Student: The target is a BON domain-containing protein from Streptomyces atratus: MHRSALLNAPIRDDAGIREEIESRILAEHFPSARNTIEVTVRNGVVNVSGRIAEADVPRLLAAVEAIDDVTEVVDHLNTVTG

The starting nanobody, numbered sequentially along its chain, is: QVQLQESGGGLVQAGGSLRLSCKASGIPEKIYNETWYRQAPGKERELVALIGKKRSSRTVDSVKGRFTISRDNVQNTVYLEMNNLKPEDTAVYYCNALVLDDNDYYWGQGTQVTVSS

Co-folded model of the target and the binder:
């Protein structure tokens, strides 16, 4: 469903936000965590969970928060060494 | 460029409290998150707490319930309130800011926290 076909919906809905996180952010910049991170989005609120290296946490959260339509990020990540 | 200035460290007895401050200047509007790290003698630097622009925040398990991170966006200052301090909290505490550009991390000079038993 294209954004132009939903005149009463925001430009980037929850599904679009989730897809950007999974297909662009995780796949391109965090490939080792791609399969261990779960992302849910509801009303612009992003919940991130799963396993990630501690050193990657600041960059992941910053990248998610940089998405304009994201209003809040809830961090349930479990950090691992390495 | 971002400059960070830490303050609030010192000597405190076990069970006591301290409030660390990290004031950002330069281009603080480009900061995406601030992180407090600490490094005890002979140990690796470790993340303690993080606060982001959009209500993301976390503290590590060893300080959960005792340390609170917060931000004053008017003053561009991040605080680490440390309660019920223990000798194992003794370390140099560093403020770090991430500018989401191409992995630009900015560090303060550190502030010593010493907790006596």
């Amino acid at each position: 469903m294209h954004r132009s076909a939903l005149l009463n919906a925001p430009i980037r809905d929850d599904a679009g936000i989730r897809e950007e996180i999974e297909s662009r952010i995780l796949a391109e910049h965090f490939p080792s965590a791609r399969n261990t991170i779960e992302v849910t989005v509801r009303n612009g609120v992003v919940n991130v969970s799963g396993r990630i290296a501690e050193a990657d946490v600041p960059r992941l959260l910053a990248a998610v928060e940089a998405i304009d339509d994201v209003t809040e990020v809830v961090d349930h990540l479990n950090t691992v060494t390495g | 460029q971002v400059q960070l200035q830490e303050s609030g460290g010192g000597l405190v007895q076990a069970g006591g409290s301290l409030r660390l401050s990290c004031k950002a200047s330069g281009i603080p509007e480009k900061i995406y998150n601030e992180t407090w790290y600490r490094q005890a003698p002979g140990k690796e630097r470790e993340l303690v707490a993080l606060i982001g622009k959009k209500r993301s925040s976390r503290t590590v398990d060893s300080v959960k319930g005792r340390f609170t991170i917060s931000r004053d966006n008017v003053q561009n200052t991040v605080y680490l309130e440390m309660n019920n301090l223990k000798p194992e909290d003794t370390a140099v505490y560093y403020c770090n800011a991430l500018v989401l550009d191409d992995n630009d991390y900015y560090w303060g000079q550190g502030t010593q926290v010493t907790v006596s038993s």

Where do they meet?

Tutor: On the target's helical stretch from Glu54 to Ala66, the loop after it, and the residues running through Val73 and Asp75 to Thr79. All structures and outcomes here are computed, not measured.

Student: The first step is K54R, in the binder's CDR2. Lys54 hydrogen-bonds to the backbone of target Glu65, Ile67, Val70 and Val73. Does the substitution help or harm binding?

Tutor: It is predicted to harm. Arg54 loses the bond to Ile67, and binder Arg55 loses its salt bridge to target Glu72. Lysine's compact charged tip probably fits this loop better than arginine's broad one.

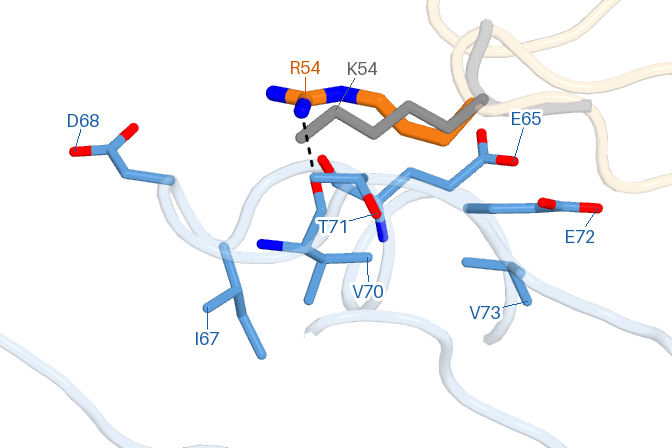
K54R near target Glu65, Ile67 and Val70, with the old side chain gray, the new one orange and the target blue. In every panel, a dashed line is a polar contact in that particular model; the text counts only contacts that most of the models share.

Student: In CDR1, Asn33 rests on target Pro58 and hydrogen-bonds to its backbone. Is N33Y a gain or a loss?

Tutor: Seemingly a large loss, with no reliable binding pose predicted. A ring may be too bulky this close to the helix.

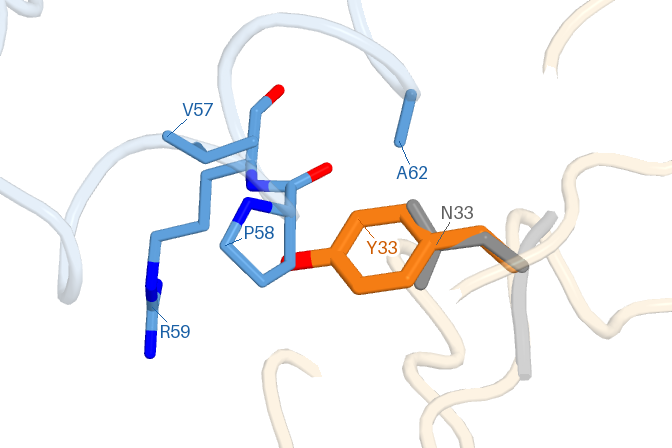
N33Y overlaid on the earlier pose, near target Pro58 and Ala62.

Student: Next come Y32I, K54R and R55S together. Tyr32 covers target Ala62 and Ala66, Lys54 holds the loop, and Arg55 pairs with Glu72. A better or a worse binder?

Tutor: A far worse one, by prediction, with no dependable pose. K54R alone costs less, so the other substitutions probably add damage.

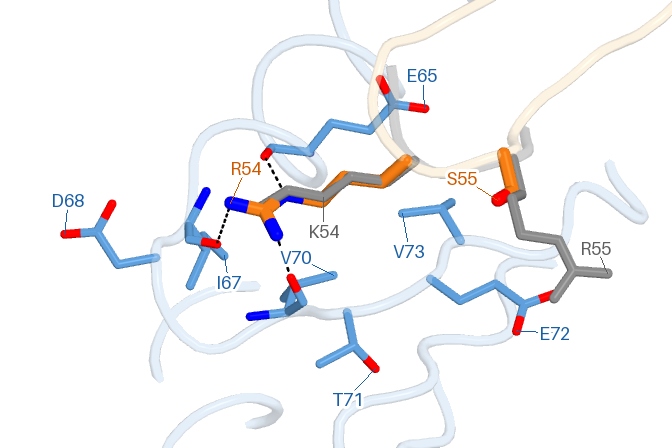
K54R and R55S near target Glu65, Val70 and Glu72.

Student: In CDR3, Leu98 lies against target Pro58 and Arg59. Does L98Y outperform the current lead?

Tutor: It is predicted to, and is carried forward. Tyr98 keeps both contacts and reaches Ala62, while binder Tyr105 settles against Pro58. The ring's wider coverage of the helix seems to outweigh a lost hydrogen bond between binder Asn103 and Arg59.

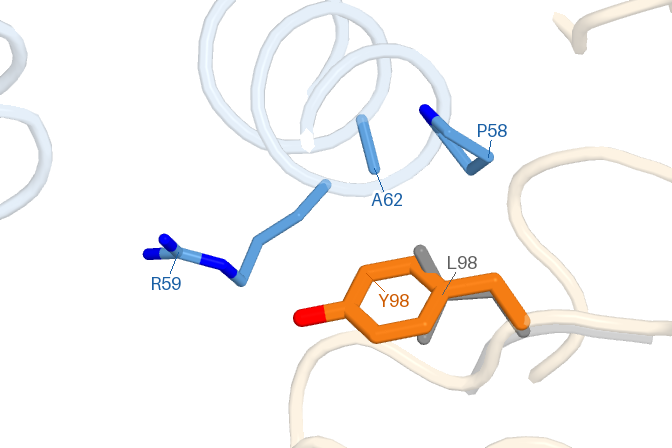
L98Y beside target Pro58, Arg59 and Ala62.

Student: Does Y32V, replacing the ring over target Ala62 and Ala66, help or harm?

Tutor: It harms predicted binding greatly. Val32 reaches only Ala62. Binder Leu100 picks up Ala66, but Asn33 and Tyr98 lose packing against Pro58, so the ring may also position its neighbours.

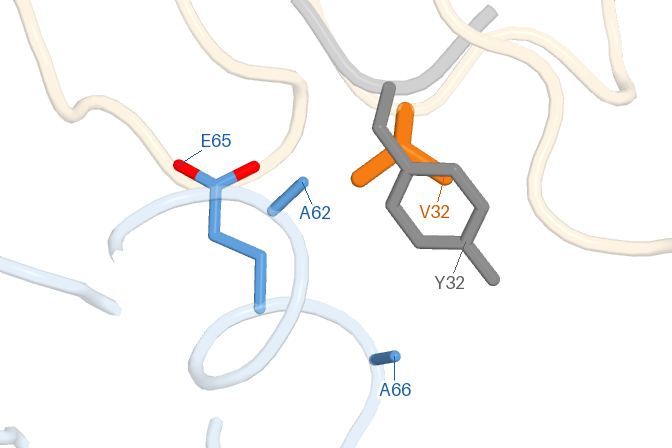
Y32V beside target Ala62 and Ala66.

Student: Tyr98 spans target Pro58, Arg59 and Ala62. Is Y98E a gain or a loss?

Tutor: A large predicted loss, leaving no trustworthy pose. Glutamate could in principle pair with Arg59, but this position seems to need the nonpolar surface that leucine and tyrosine offer.

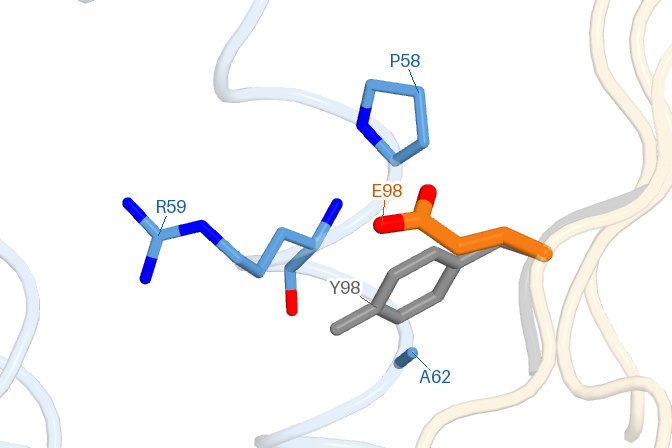
Y98E overlaid on the earlier pose, near target Pro58, Arg59 and Ala62.

Student: Tyr105 in CDR3 leans on target Pro58. Does Y105L make a better or a worse binder?

Tutor: A worse one in the model. Leu105 makes no lasting contact with the target, probably because it lacks the ring's reach.

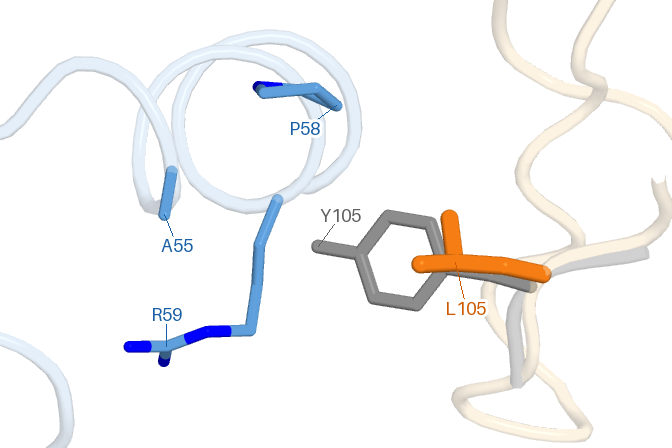
Y105L near target Ala55, Pro58 and Arg59.

Student: Now K53S with R58H, both in CDR2. Lys53's backbone bonds to target Glu65, while Arg58 forms a salt bridge with Asp75 and bonds to Leu77's backbone. Does this beat the current lead?

Tutor: No, it is predicted to underperform. Ser53 adds a hydrogen bond to Glu65. His58 touches Val57, Leu77 and Thr79 and hydrogen-bonds to Asp75, but the salt bridge goes. Binder Ile31 also replaces Tyr32 on the two alanines. Neither substitution can be blamed separately.

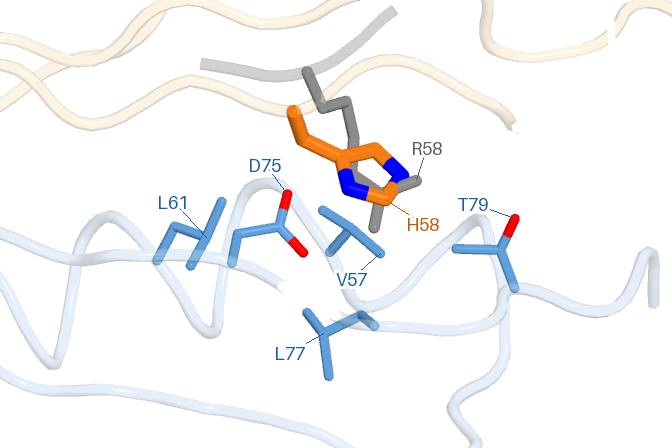
R58H among target Val57, Asp75, Leu77 and Thr79.

Student: Gly52 in CDR2 only grazes target Glu65. Does G52Y help or harm?

Tutor: It harms severely, by prediction, and no convincing pose emerges. Glycine may be what lets this loop lie close to the helix.

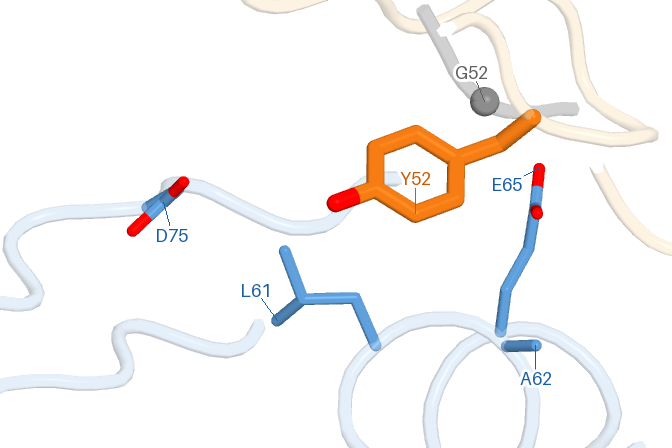
G52Y near target Leu61, Ala62 and Glu65.

Student: What about T35W with K54S? Thr35 in CDR1 just brushes target Pro58, and Lys54 bonds to the loop backbone. Gain or loss?

Tutor: Seemingly a large loss, without a reliable predicted pose. Tryptophan may crowd the interface and serine may release the loop, but this step cannot separate them.

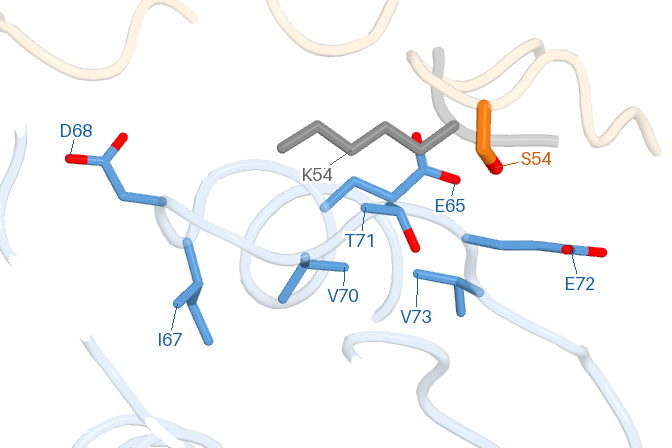
K54S, from the double substitution, near target Glu65, Ile67 and Val70.

Student: Then take K54S alone, replacing that same loop-binding lysine. Better or worse?

Tutor: Far worse in the model, even without the tryptophan. Ser54 contacts only Glu65, and binder Ser56 loses its hydrogen bonds to Glu65 and Val73. Lysine's length and charge probably anchor CDR2 on the backbone carbonyls at the helix's end, which serine is too short to span.

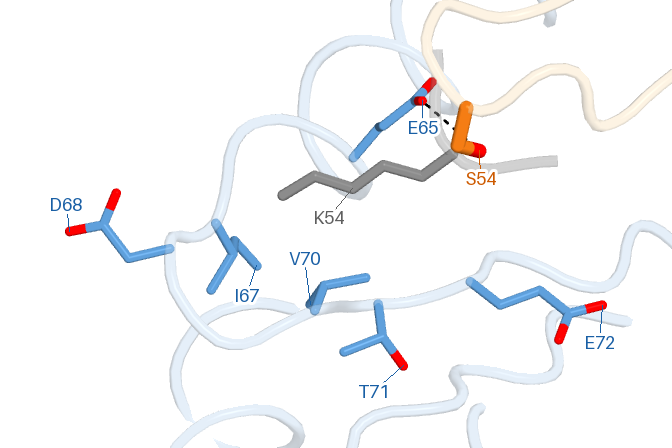
K54S alone, near target Glu65, Ile67 and Val70.

Student: N33S comes with R55W. Asn33 bonds to target Pro58, and Arg55 pairs with Glu72. Does this variant outperform the current lead?

Tutor: No, it is predicted to fall far short. Ser33 only skims Pro58 and Ala62, and Trp55 hardly meets Glu65. Both original polar contacts vanish, along with binder Ser56's backbone bond to Val73, so the cause may be shared.

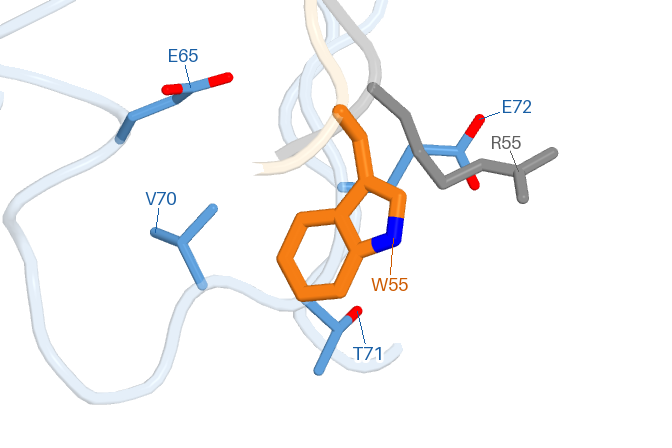
R55W near target Glu65 and Glu72.

Student: In CDR2, Leu50 sits on target Pro58 and Leu61, and Ser56 bonds to Glu65 and Val73. Do L50V and S56N together help or harm?

Tutor: They harm predicted binding greatly, leaving no credible pose. Valine may underfill the nonpolar patch, or asparagine may disturb the hydrogen bonds.

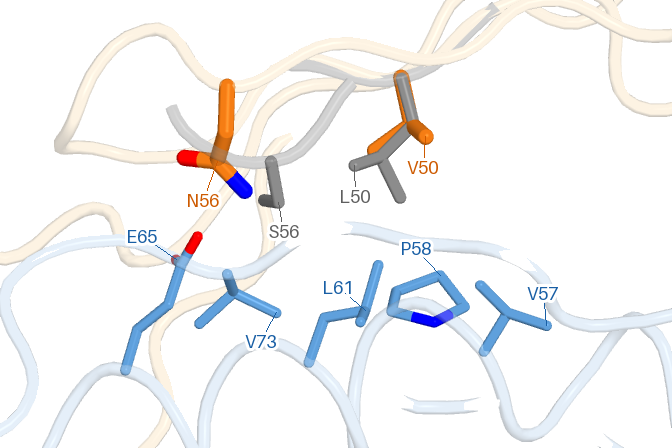
S56N and L50V overlaid on the earlier pose, near target Pro58, Leu61, Glu65 and Val73.

Student: Next are S56T, S57I and R58H. Ser56 bonds to target Glu65 and Val73, Ser57 grazes Asp75, and Arg58 engages Asp75 and Leu77. Gain or loss?

Tutor: A predicted gain, and all three enter the current lead. Thr56 still bonds to Glu65 and adds packing against Leu61, plausibly through its extra methyl. Ile57 remains peripheral, and His58 reaches Val57 while hydrogen-bonding to Asp75. Added nonpolar contact may offset the lost salt bridge and backbone bonds to Val73, though no substitution earns individual credit.

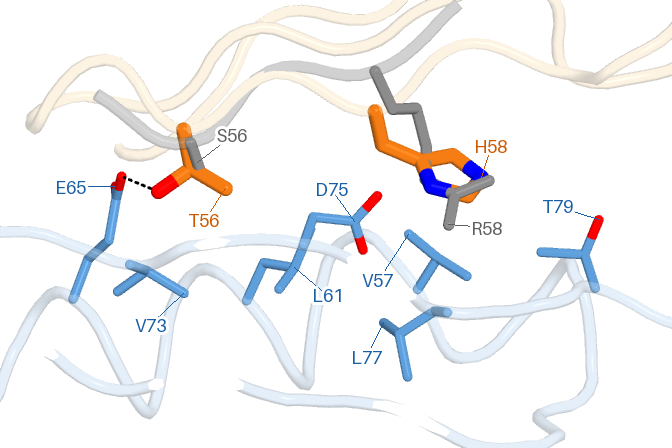
R58H and S56T near target Val57, Leu61, Glu65, Val73 and Asp75.

Student: Consider N33T, D101S and Y105D. Asn33 and Tyr105 both touch target Pro58, while Asp101 in CDR3 has no stable contact. A better or a worse binder?

Tutor: A much worse one, by prediction. Thr33 touches Pro58 and Ala62 without the hydrogen bond, and neither Ser101 nor Asp105 engages the target. Weaker contact around Pro58 is a plausible cause.

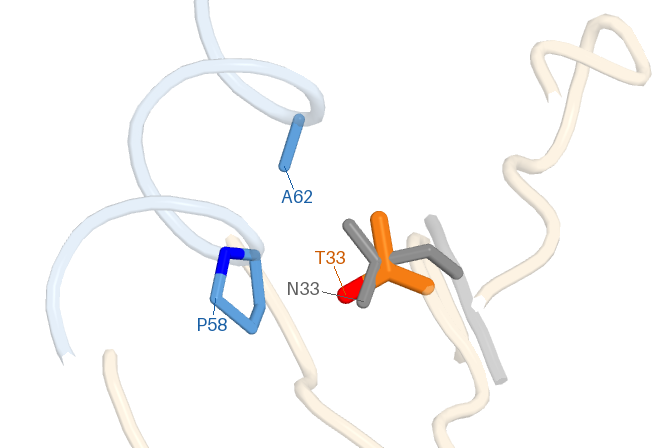
N33T, from the triple substitution, beside target Pro58 and Ala62.

Student: Does N33T alone, replacing that asparagine on target Pro58, outperform the current lead?

Tutor: No, it is predicted to underperform, though less severely, suggesting that the CDR3 substitutions add damage. Thr33 keeps the hydrogen bond and adds Ala62, while binder Tyr105 leaves Pro58. These contacts don't clearly explain the loss.

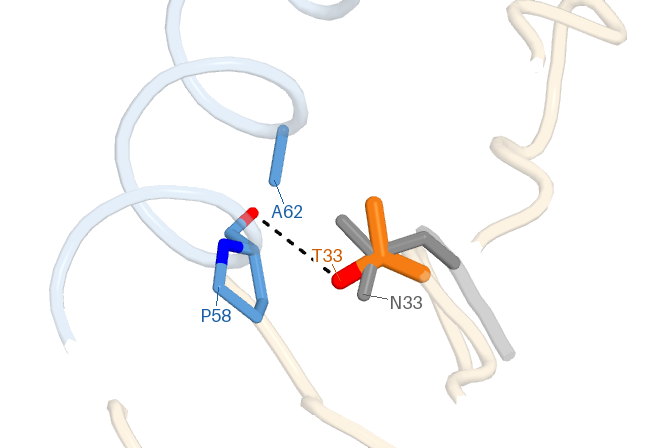
N33T alone, beside target Pro58 and Ala62.

Student: In the current lead, Arg55 only brushes target Glu65, while His58 touches Val57 and Leu77 and bonds to Asp75. Do R55G and H58K together help or harm?

Tutor: They help predicted binding, and both are kept. Lys58 retains Val57 and restores the salt bridge to Asp75 and the bond to Leu77's backbone. Gly55 gives up little, since the arginine was no longer paired with Glu72. The restored charge pair is a likely contributor, but is not tested alone.

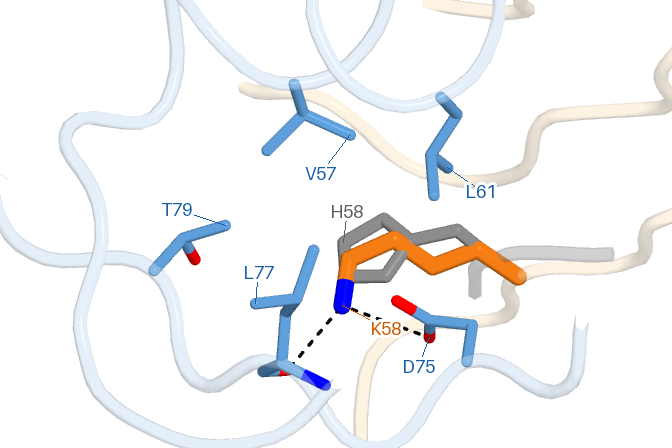
H58K among target Val57, Asp75 and Leu77.

Student: Leu50 covers target Pro58 and Leu61, and Ile57 scarcely meets Asp75. Is L50F with I57F a gain or a loss?

Tutor: Seemingly a large loss, with no dependable pose predicted. Phe50 may overfill a snug patch, though Phe57 could contribute too.

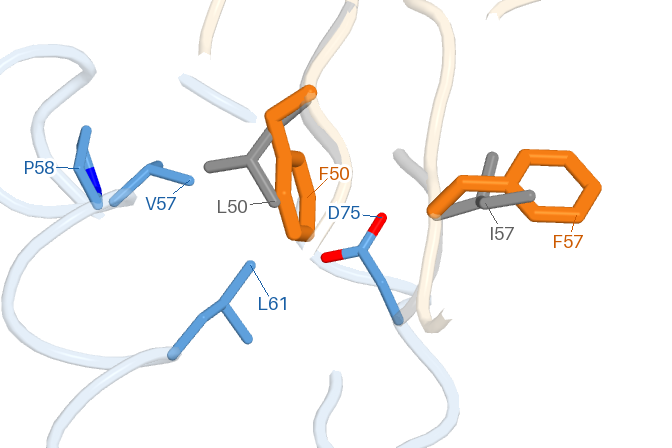
L50F and I57F overlaid on the earlier pose, near target Pro58, Leu61 and Asp75.

Student: Which design comes out best overall?

Tutor: The one carrying R55G, S56T, S57I, R58K and L98Y, with a confidently modelled interface and far better predicted binding than the start: QVQLQESGGGLVQAGGSLRLSCKASGIPEKIYNETWYRQAPGKERELVALIGKKGTIKTVDSVKGRFTISRDNVQNTVYLEMNNLKPEDTAVYYCNAYVLDDNDYYWGQGTQVTVSS

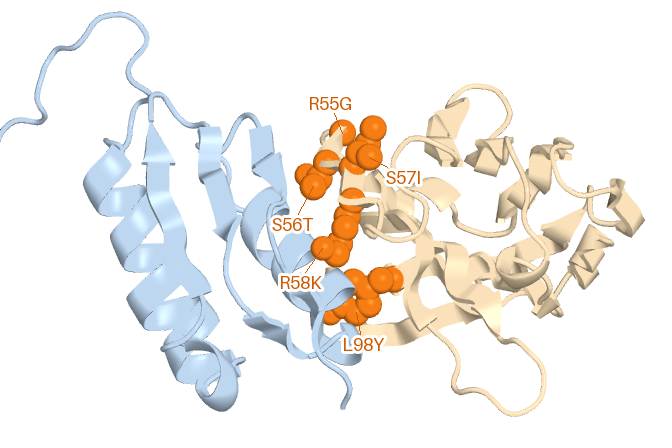
The final complex, with the target pale blue, the binder pale orange and side chains that differ from the start as orange spheres.

Student: So what does this target want from a binder?

Tutor: The predictions favor broad coverage of its helix around Pro58, Ala62 and Ala66, using tyrosines at binder positions 32, 98 and 105, with Asn33 bonding to Pro58's backbone. In CDR2 they favor Lys54 reaching the target's loop carbonyls, a small hydroxyl side chain such as Thr56 at Glu65, and Lys58 paired with Asp75. Leu50 is worth keeping against Pro58 and Leu61, although it is only ever changed alongside another residue. Positions 55 and 57 make little contact in the best design.

They disfavor bulky rings at binder positions 33 and 52, an acid at 98, smaller aliphatic side chains at 32 and 105, and arginine or serine at 54, even though arginine keeps the charge.